Shaping a nanobody against MoaD from Acidiphilium

The surface this nanobody covered on MoaD, a subunit of molybdopterin synthase, was made largely of beta strands and neighboring loops, with exposed phenylalanines among polar and charged side chains. Every structure and outcome described here was predicted by computer, and none was checked by experiment.

The target sequence: MKILYFAWLRERIGHAEDTIDPPDSVTTIGEMTEYLAGLSPAHQRAFANRDAIKTALDQVFAPPETPLGDARELAYFPPFTGG

The starting nanobody: QVQLVESGGGLVQAGGSLKVSCAASGRGFDLLMLAWFRQAPGKEREFVSGINVIGETDYADSVKGRFTISRDNTKNTVSLQMDSLKPEDTAVYYCAASKLPLRVRVSVSEVDYWGQGTQVTVSS

Co-folded model of the target and the binder:
């Protein structure tokens, strides 16, 4: 599964994507987020404020309880705050 | 669920400028990718410009450097500033929204909500 990071998440993590083969215990977006937060100190800091982060599974908005299923990509991005 | 209403169309001389705007009603404007399409008489509706939920943009080659798309999530509006207008820019301009939030370009079939359109006429 390809993990994509946008905007300040990309900057804080230091790269635009990761390729993840999740363990069998990771079945939802929320569980993937917890798994990714543990990958490095940069990931932990980037995911510290989860309320400011939105997700899209195969390009469509999906909430944290959404199963990963056969999805090819999961994108993490902040809401647009510019007026 | 979301309704889109365009405004700001009109008649302008070649080389002039015009701004078209689109007001959205309903919930979830900040979750939508937004775009402008246009349709000239006898032609297919074509992509003009798009802006995604994080503010990234794209433009059709024919309008790059002349047109600027922007969005205001506090006013629920998307706007297209059109400078250096040419007679070939004459068309009905349509506001469009898609549930593909990170796209900067979408096809007609990927649009979920359409406005009714506003006429832009550029005279020579």
């Amino acid at each position: 599964m390809k993990i994509l990071y946008f905007a300040w998440l990309r900057e804080r993590i230091g790269h635009a994507e990761d390729t993840i083969d999740p363990p069998d215990s990771v079945t939802t977006i929320g569980e993937m987020t917890e798994y990714l937060a543990g990958l490095s100190p940069a990931h932990q800091r980037a995911f510290a404020n989860r309320d400011a982060i939105k997700t899209a599974l195969d390009q469509v908005f999906a909430p944290p309880e959404t199963p990963l299923g056969d999805a090819r990509e999961l994108a993490y991005f902040p809401p647009f705050t510019g007026g | 669920q979301v309704q889109l209403v365009e405004s700001g169309g009109g008649l302008v001389q070649a080389g002039g400028s015009l701004k078209v705007s689109c007001a959205a009603s309903g919930r979830g404007f900040d979750l939508l990718m937004l775009a402008w399409f246009r349709q000239a008489p006898g032609k297919e509706r074509e992509f003009v410009s798009g802006i995604n939920v994080i503010g990234e943009t794209d433009y059709a080659d024919s309008v790059k450097g002349r047109f600027t798309i922007s969005r205001d999530n506090t006013k629920n509006t998307v706007s297209l500033q059109m400078d250096s207008l040419k007679p070939e820019d004459t068309a009905v301009y349509y506001c469009a929204a898609s549930k593909l939030p990170l796209r900067v370009r979408v096809s007609v079939s990927e649009v979920d909500y359409w406005g009714q359109g506003t006429q832009v006429t550029v005279s020579s």

Residues are numbered sequentially along each chain, not by an antibody convention. At the start, the binder's CDR1 lay against target Lys54 and Phe61, CDR2 against Phe6, Phe77, Pro78 and Phe80, and CDR3 against Phe6, Gln59, Phe61 and Phe77. Each round made swaps in the binder and compared the result with the baseline, the best design up to that point.

Round 1 tried P101L in CDR3, where the proline rested on target Phe61. The swap was predicted to make the nanobody a better binder, and it entered the baseline. Leu101 kept Phe61, reached target Phe77 and formed a backbone-to-backbone hydrogen bond with target Gln59. Replacing proline frees the backbone and supplies an amide hydrogen, which may have allowed that bond.

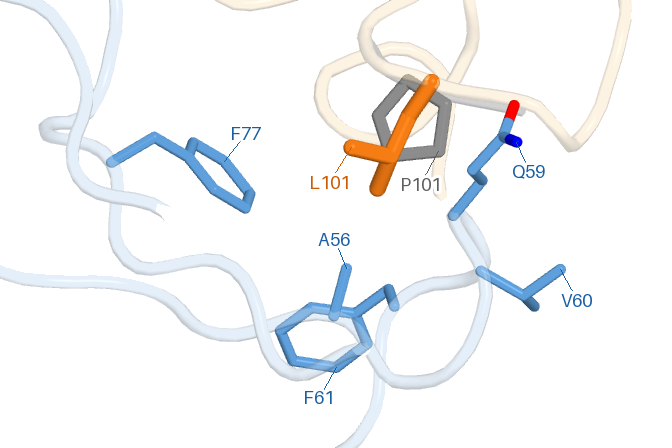
P101L beside target Gln59, Phe61 and Phe77, with the old side chain gray, the new one orange and target residues blue. Only one of the repeated predictions is pictured each time, with dashes for its possible hydrogen bonds; the discussion ignores those that don't recur across predictions.

Round 2 combined D30S, G55S and R103F. Binder Asp30 grazed target Lys54, Gly55 brushed target Phe80, and Arg103 lay against target Gln59. The modelled grip was far worse, and the baseline stood. No reliable binding position emerged, so the loss could not be divided among the two removed charges and the replaced glycine.

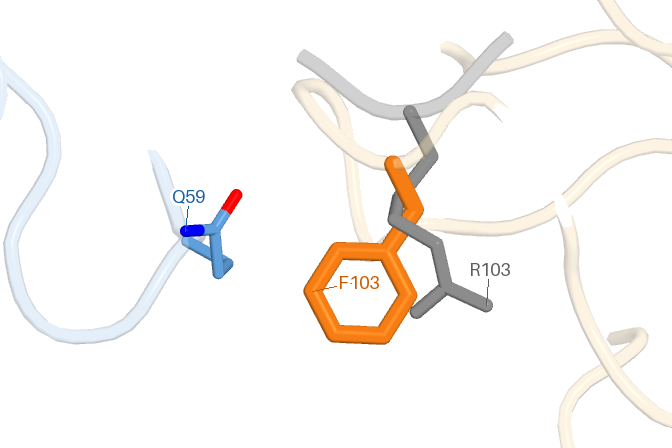
R103F near target Gln59.

Round 3 paired L34M with I54V. Binder Leu34 in CDR1 had no lasting target contact, while Ile54 in CDR2 sat on target Phe6 and Phe77. According to the model, binding was essentially unaffected, and neither swap was kept. Met34 also stayed off the target, and Val54 held both rings. Salt bridges appeared from binder Asp30 to target Lys54 and from binder Glu56 to target Arg10, while binder Leu31 left that lysine. These shifts apparently brought no net benefit.

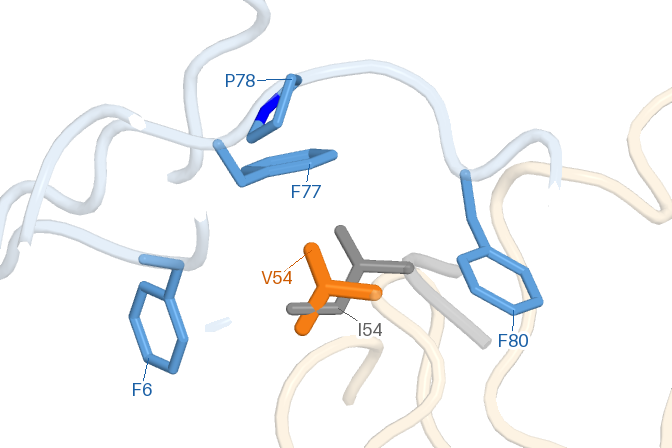
I54V among target Phe6, Phe77, Pro78 and Phe80.

Round 4 introduced L100F and L101Y in CDR3. Binder Leu100 leaned on target Gln59, and Leu101 bonded to its backbone while touching target Phe61 and Phe77. If tested, this variant should come out far behind the baseline, and it was dropped. The model could not place it with confidence. Two adjacent rings may have crowded the loop, though neither could be blamed separately.

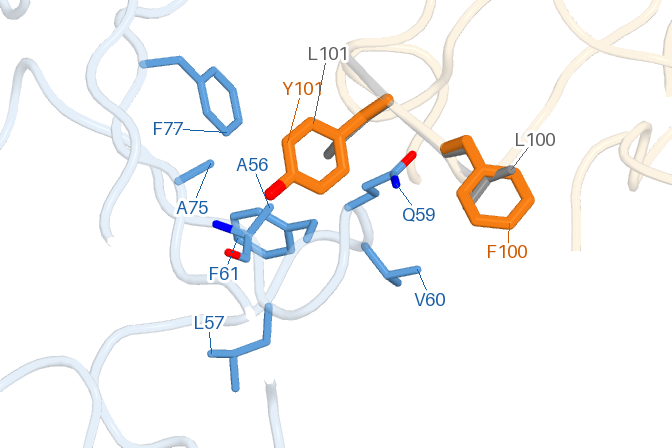
L100F and L101Y laid onto the earlier design's pose, near target Gln59, Phe61 and Phe77.

Round 5 took I54V alone, shortening the side chain on target Phe6 and Phe77. Predicted affinity showed no real change, so the baseline kept isoleucine. Valine touched both rings, and the bridge from binder Glu56 to target Arg10 appeared again. Isoleucine's extra carbon seemed dispensable here.

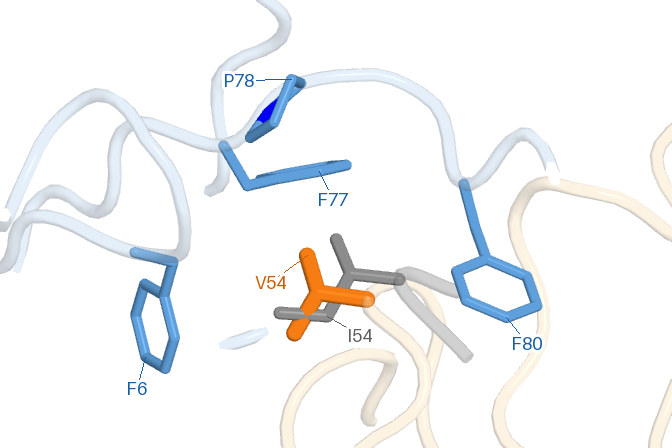
I54V on its own, beside target Phe6 and Phe77.

Round 6 made D30R in CDR1, where the aspartate lightly touched target Lys54. This variant was expected to bind far less avidly and was discarded. It had no dependable pose. A long, positive side chain near the lysine may have been repelled, or the loop may have needed aspartate to hold its shape.

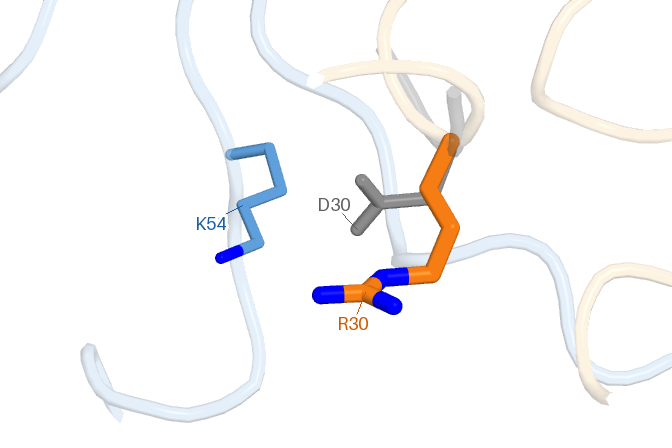
D30R near target Lys54.

Round 7 brought together V53L, L101F and L102F. All three original binder residues touched target Phe77; Leu101 also met target Gln59 and Phe61, and Leu102 met target Phe6. The swaps made a far poorer binder in the prediction and were not retained. No convincing complex formed, perhaps because too much bulk had been added around one target ring.

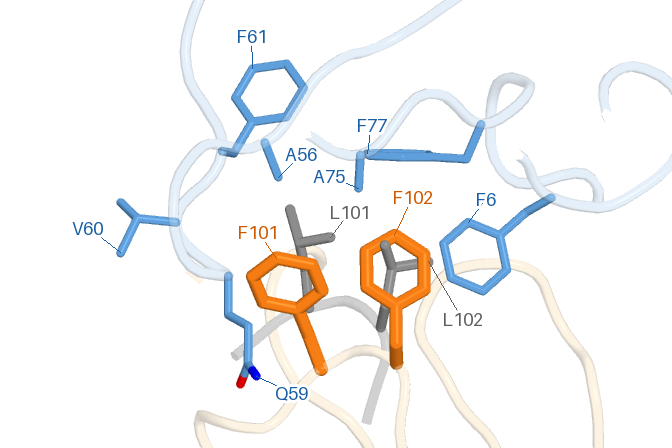
L101F and L102F near target Phe6, Phe61 and Phe77.

Round 8 tried L31F, L101P and V104T. Binder Leu31 lay on target Lys54 and Phe61, Leu101 had its backbone bond and aromatic neighbors, and Val104 made no regular contact. The predicted hold on the target was much weaker, leaving the baseline unchanged. The pose was uncertain. Restoring proline presumably cost the backbone bond, but the starting design had docked with proline, so the other swaps probably contributed.

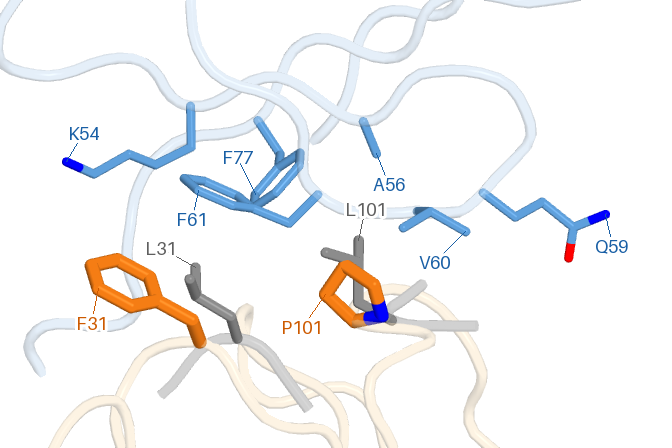
L31F and L101P near target Lys54, Gln59, Phe61 and Phe77.

Round 9 combined D30F, K99N and R103Y. Binder Asp30 skimmed target Lys54, Lys99 skimmed target Gln59 and Val60, and Arg103 rested on that glutamine. The model indicated a large decrease in binding, and the swaps were set aside. With three charges removed at once and no trustworthy pose, the cause remained unresolved.

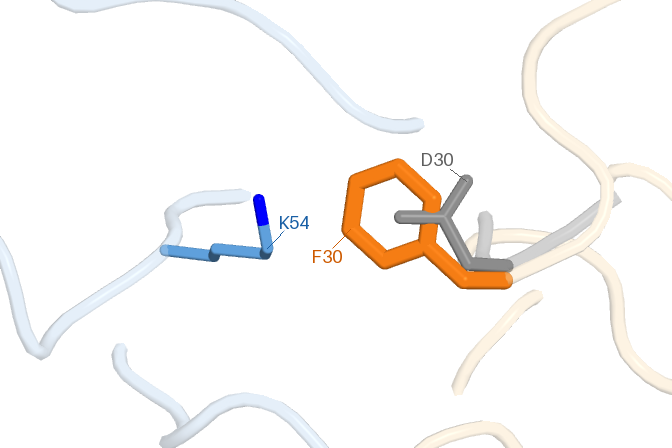
D30F laid onto the earlier design's pose, near target Lys54.

Round 10 isolated V53L in CDR2, where the valine contacted target Phe77. This variant was predicted to fall well behind the baseline, so valine stayed. The model found no credible placement. Leucine is longer and branches farther from the backbone, so it probably fitted this spot poorly, which could alone have accounted for round 7.

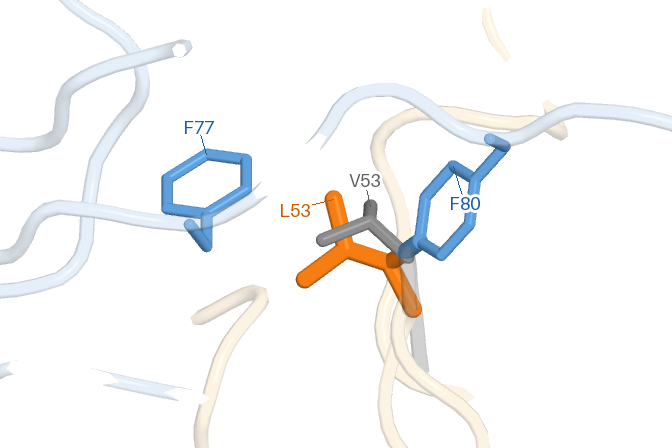
V53L beside target Phe77 and Phe80.

Round 11 made L31Y, L101V and L102Y. Binder Leu31 touched target Lys54 and Phe61, Leu101 touched target Gln59, Phe61 and Phe77, and Leu102 touched target Phe6 and Phe77. The variant showed a gain in predicted affinity and became the baseline. Tyr31 kept the leucine's partners. Val101 gave up Phe61 but retained Phe77 and the backbone bond. Tyr102 left Phe77, spread over target Leu4, Phe6, Gln59 and Ala75, and hydrogen-bonded to target Glu73. A ring with a polar tip plausibly suits a greasy patch edged by an acid, although the credit belonged to the three swaps together.

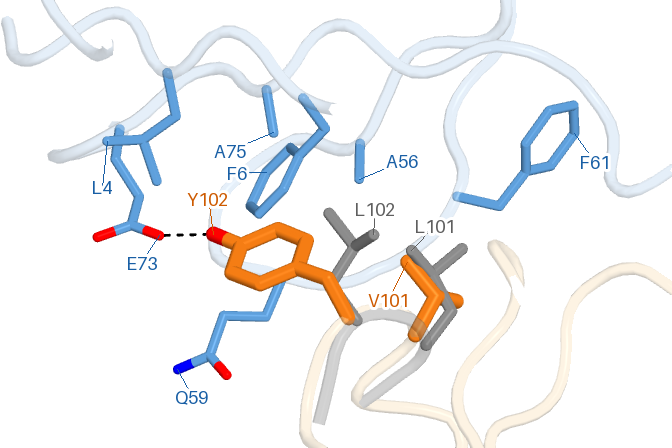
L101V and L102Y among target Leu4, Phe6, Gln59, Glu73 and Ala75.

Round 12 tested V101A, trimming the residue that touched target Phe77 and bonded to the backbone of target Gln59. The variant should bind much less avidly, by the model's estimate, and valine remained. No firm pose was found. Alanine can make the same backbone bond, so the missing side-chain packing was the likelier cause.

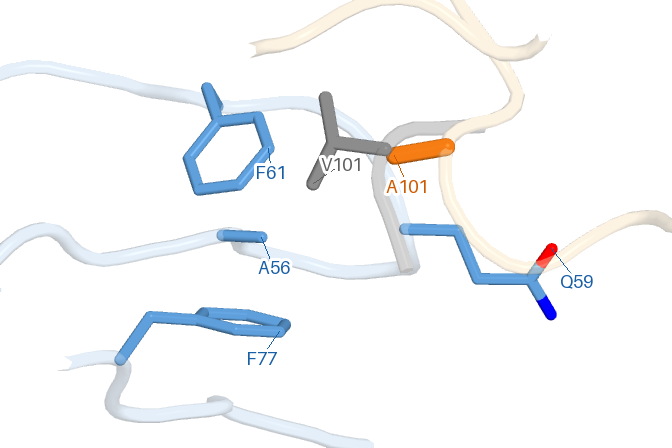
V101A near target Gln59, Phe61 and Phe77.

Round 13 paired I54V with Y102F. Binder Ile54 sat on target Phe6 and Phe77, while Tyr102 covered the patch around target Leu4 and bonded to target Glu73. Together the swaps produced a far poorer predicted binder, and neither was adopted. The complex could not be modelled reliably. Since I54V had been neutral earlier, suspicion fell on the lost tyrosine hydroxyl, though Y102F was not tried alone.

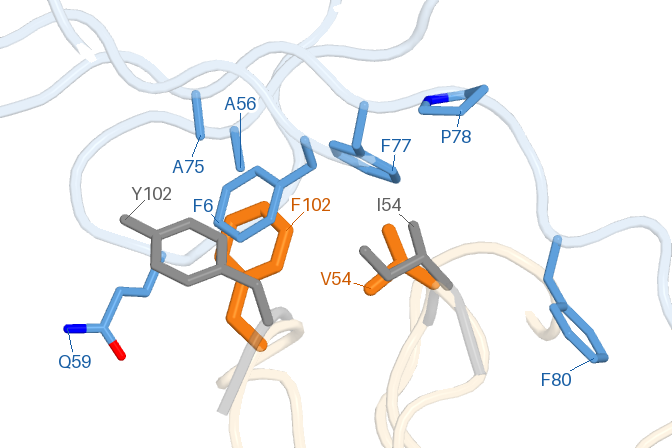
I54V and Y102F near target Phe6, Gln59, Ala75 and Phe77.

Round 14 combined Y31L with I54V. Binder Tyr31 lay on target Lys54 and Phe61, and Ile54 on target Phe6 and Phe77. The nanobody gripped the target better in the model, and both swaps joined the baseline. Each position kept its partners, while Leu31 added target Phe77 and Val54 added target Ala7. Binder Arg103 also gained a hydrogen bond to target Gln59. The smaller side chains may have let the loops settle closer, but their contributions were not separated.

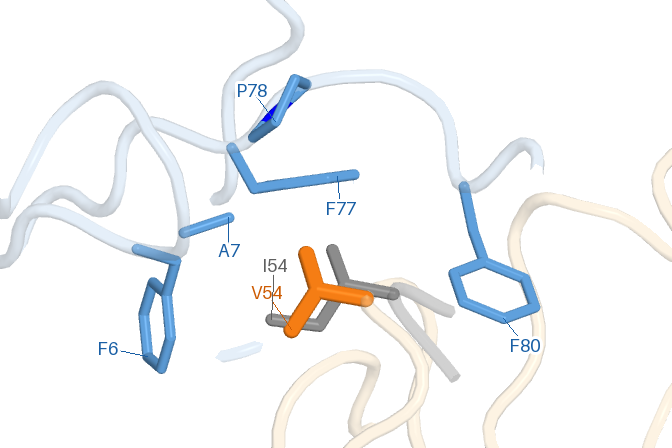
I54V beside target Phe6, Ala7 and Phe77.

Round 15 tried V101F, again at the residue contacting target Gln59 and Phe77. Computed binding decreased sharply, and the baseline held. The variant lacked a reliable pose. A rigid ring was probably too large for this site, consistent with the aromatic swaps in rounds 4 and 7.

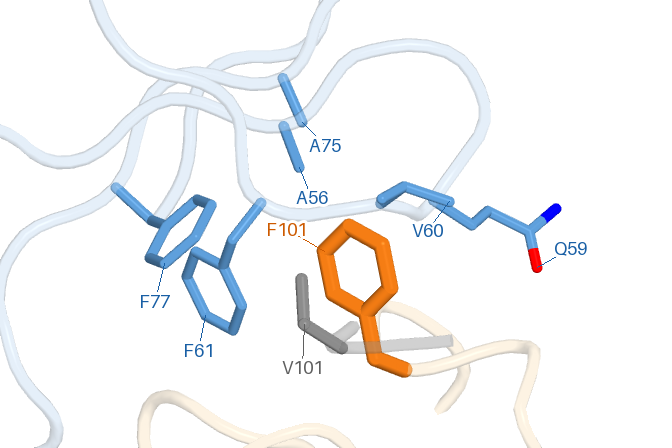
V101F near target Ala56, Gln59, Phe61 and Phe77.

Round 16 made V101L, replacing the same valine against target Gln59 and Phe77. This variant was expected to come out behind the baseline, so valine was kept. Leu101 preserved the backbone bond and touched target Ala56, Phe61 and Phe77. However, binder Val54 lost target Ala7, Tyr102 lost target Ala56, and Arg103 lost its hydrogen bond to target Gln59. Leucine had improved on proline, but here it seemed to gain contacts at its neighbors' expense.

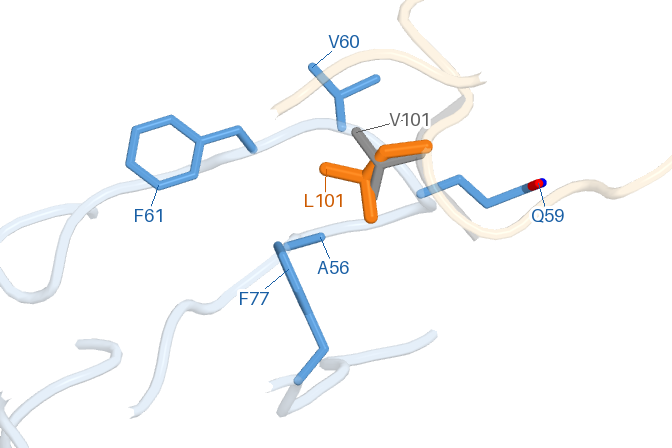
V101L among target Ala56, Gln59, Phe61 and Phe77.

The best design overall came from round 14. It differed from the start by I54V, P101V and L102Y, and was predicted to bind far better, with a confidently modelled interface.

Its sequence: QVQLVESGGGLVQAGGSLKVSCAASGRGFDLLMLAWFRQAPGKEREFVSGINVVGETDYADSVKGRFTISRDNTKNTVSLQMDSLKPEDTAVYYCAASKLVYRVRVSVSEVDYWGQGTQVTVSS

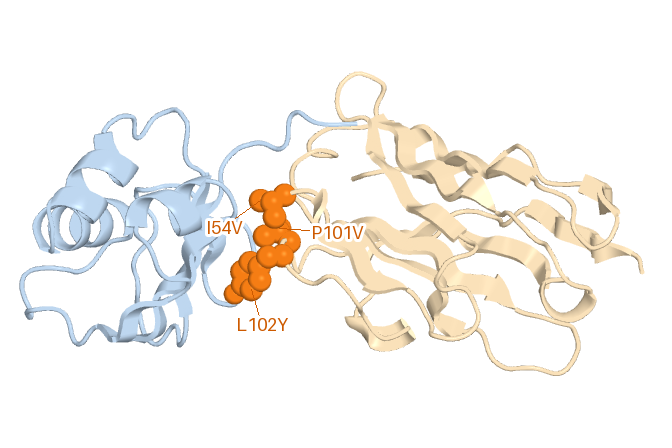
The final complex, with the target pale blue, the binder pale orange and the side chains that differ from the start as orange spheres.

For this target, the predictions favor compact aliphatic side chains around its Phe77: leucine at binder position 31 and valines at 53, 54 and 101, with isoleucine also tolerated at 54. Position 101 appears to need both a backbone bond to target Gln59 and a side chain of moderate size. At binder position 102 they favor tyrosine, its ring over target Leu4, Phe6, Ala56 and Ala75 and its hydroxyl reaching target Glu73. Supporting contacts, not tested individually, run from binder Leu100 and Arg103 to target Gln59, from binder Glu56 to target Arg10, and from framework Arg71 to target Phe80. The predictions argue against arginine at binder position 30, leucine at 53, and alanine or an aromatic ring at 101. Less conclusively, they also discourage proline at 101 and removing the hydroxyl at 102.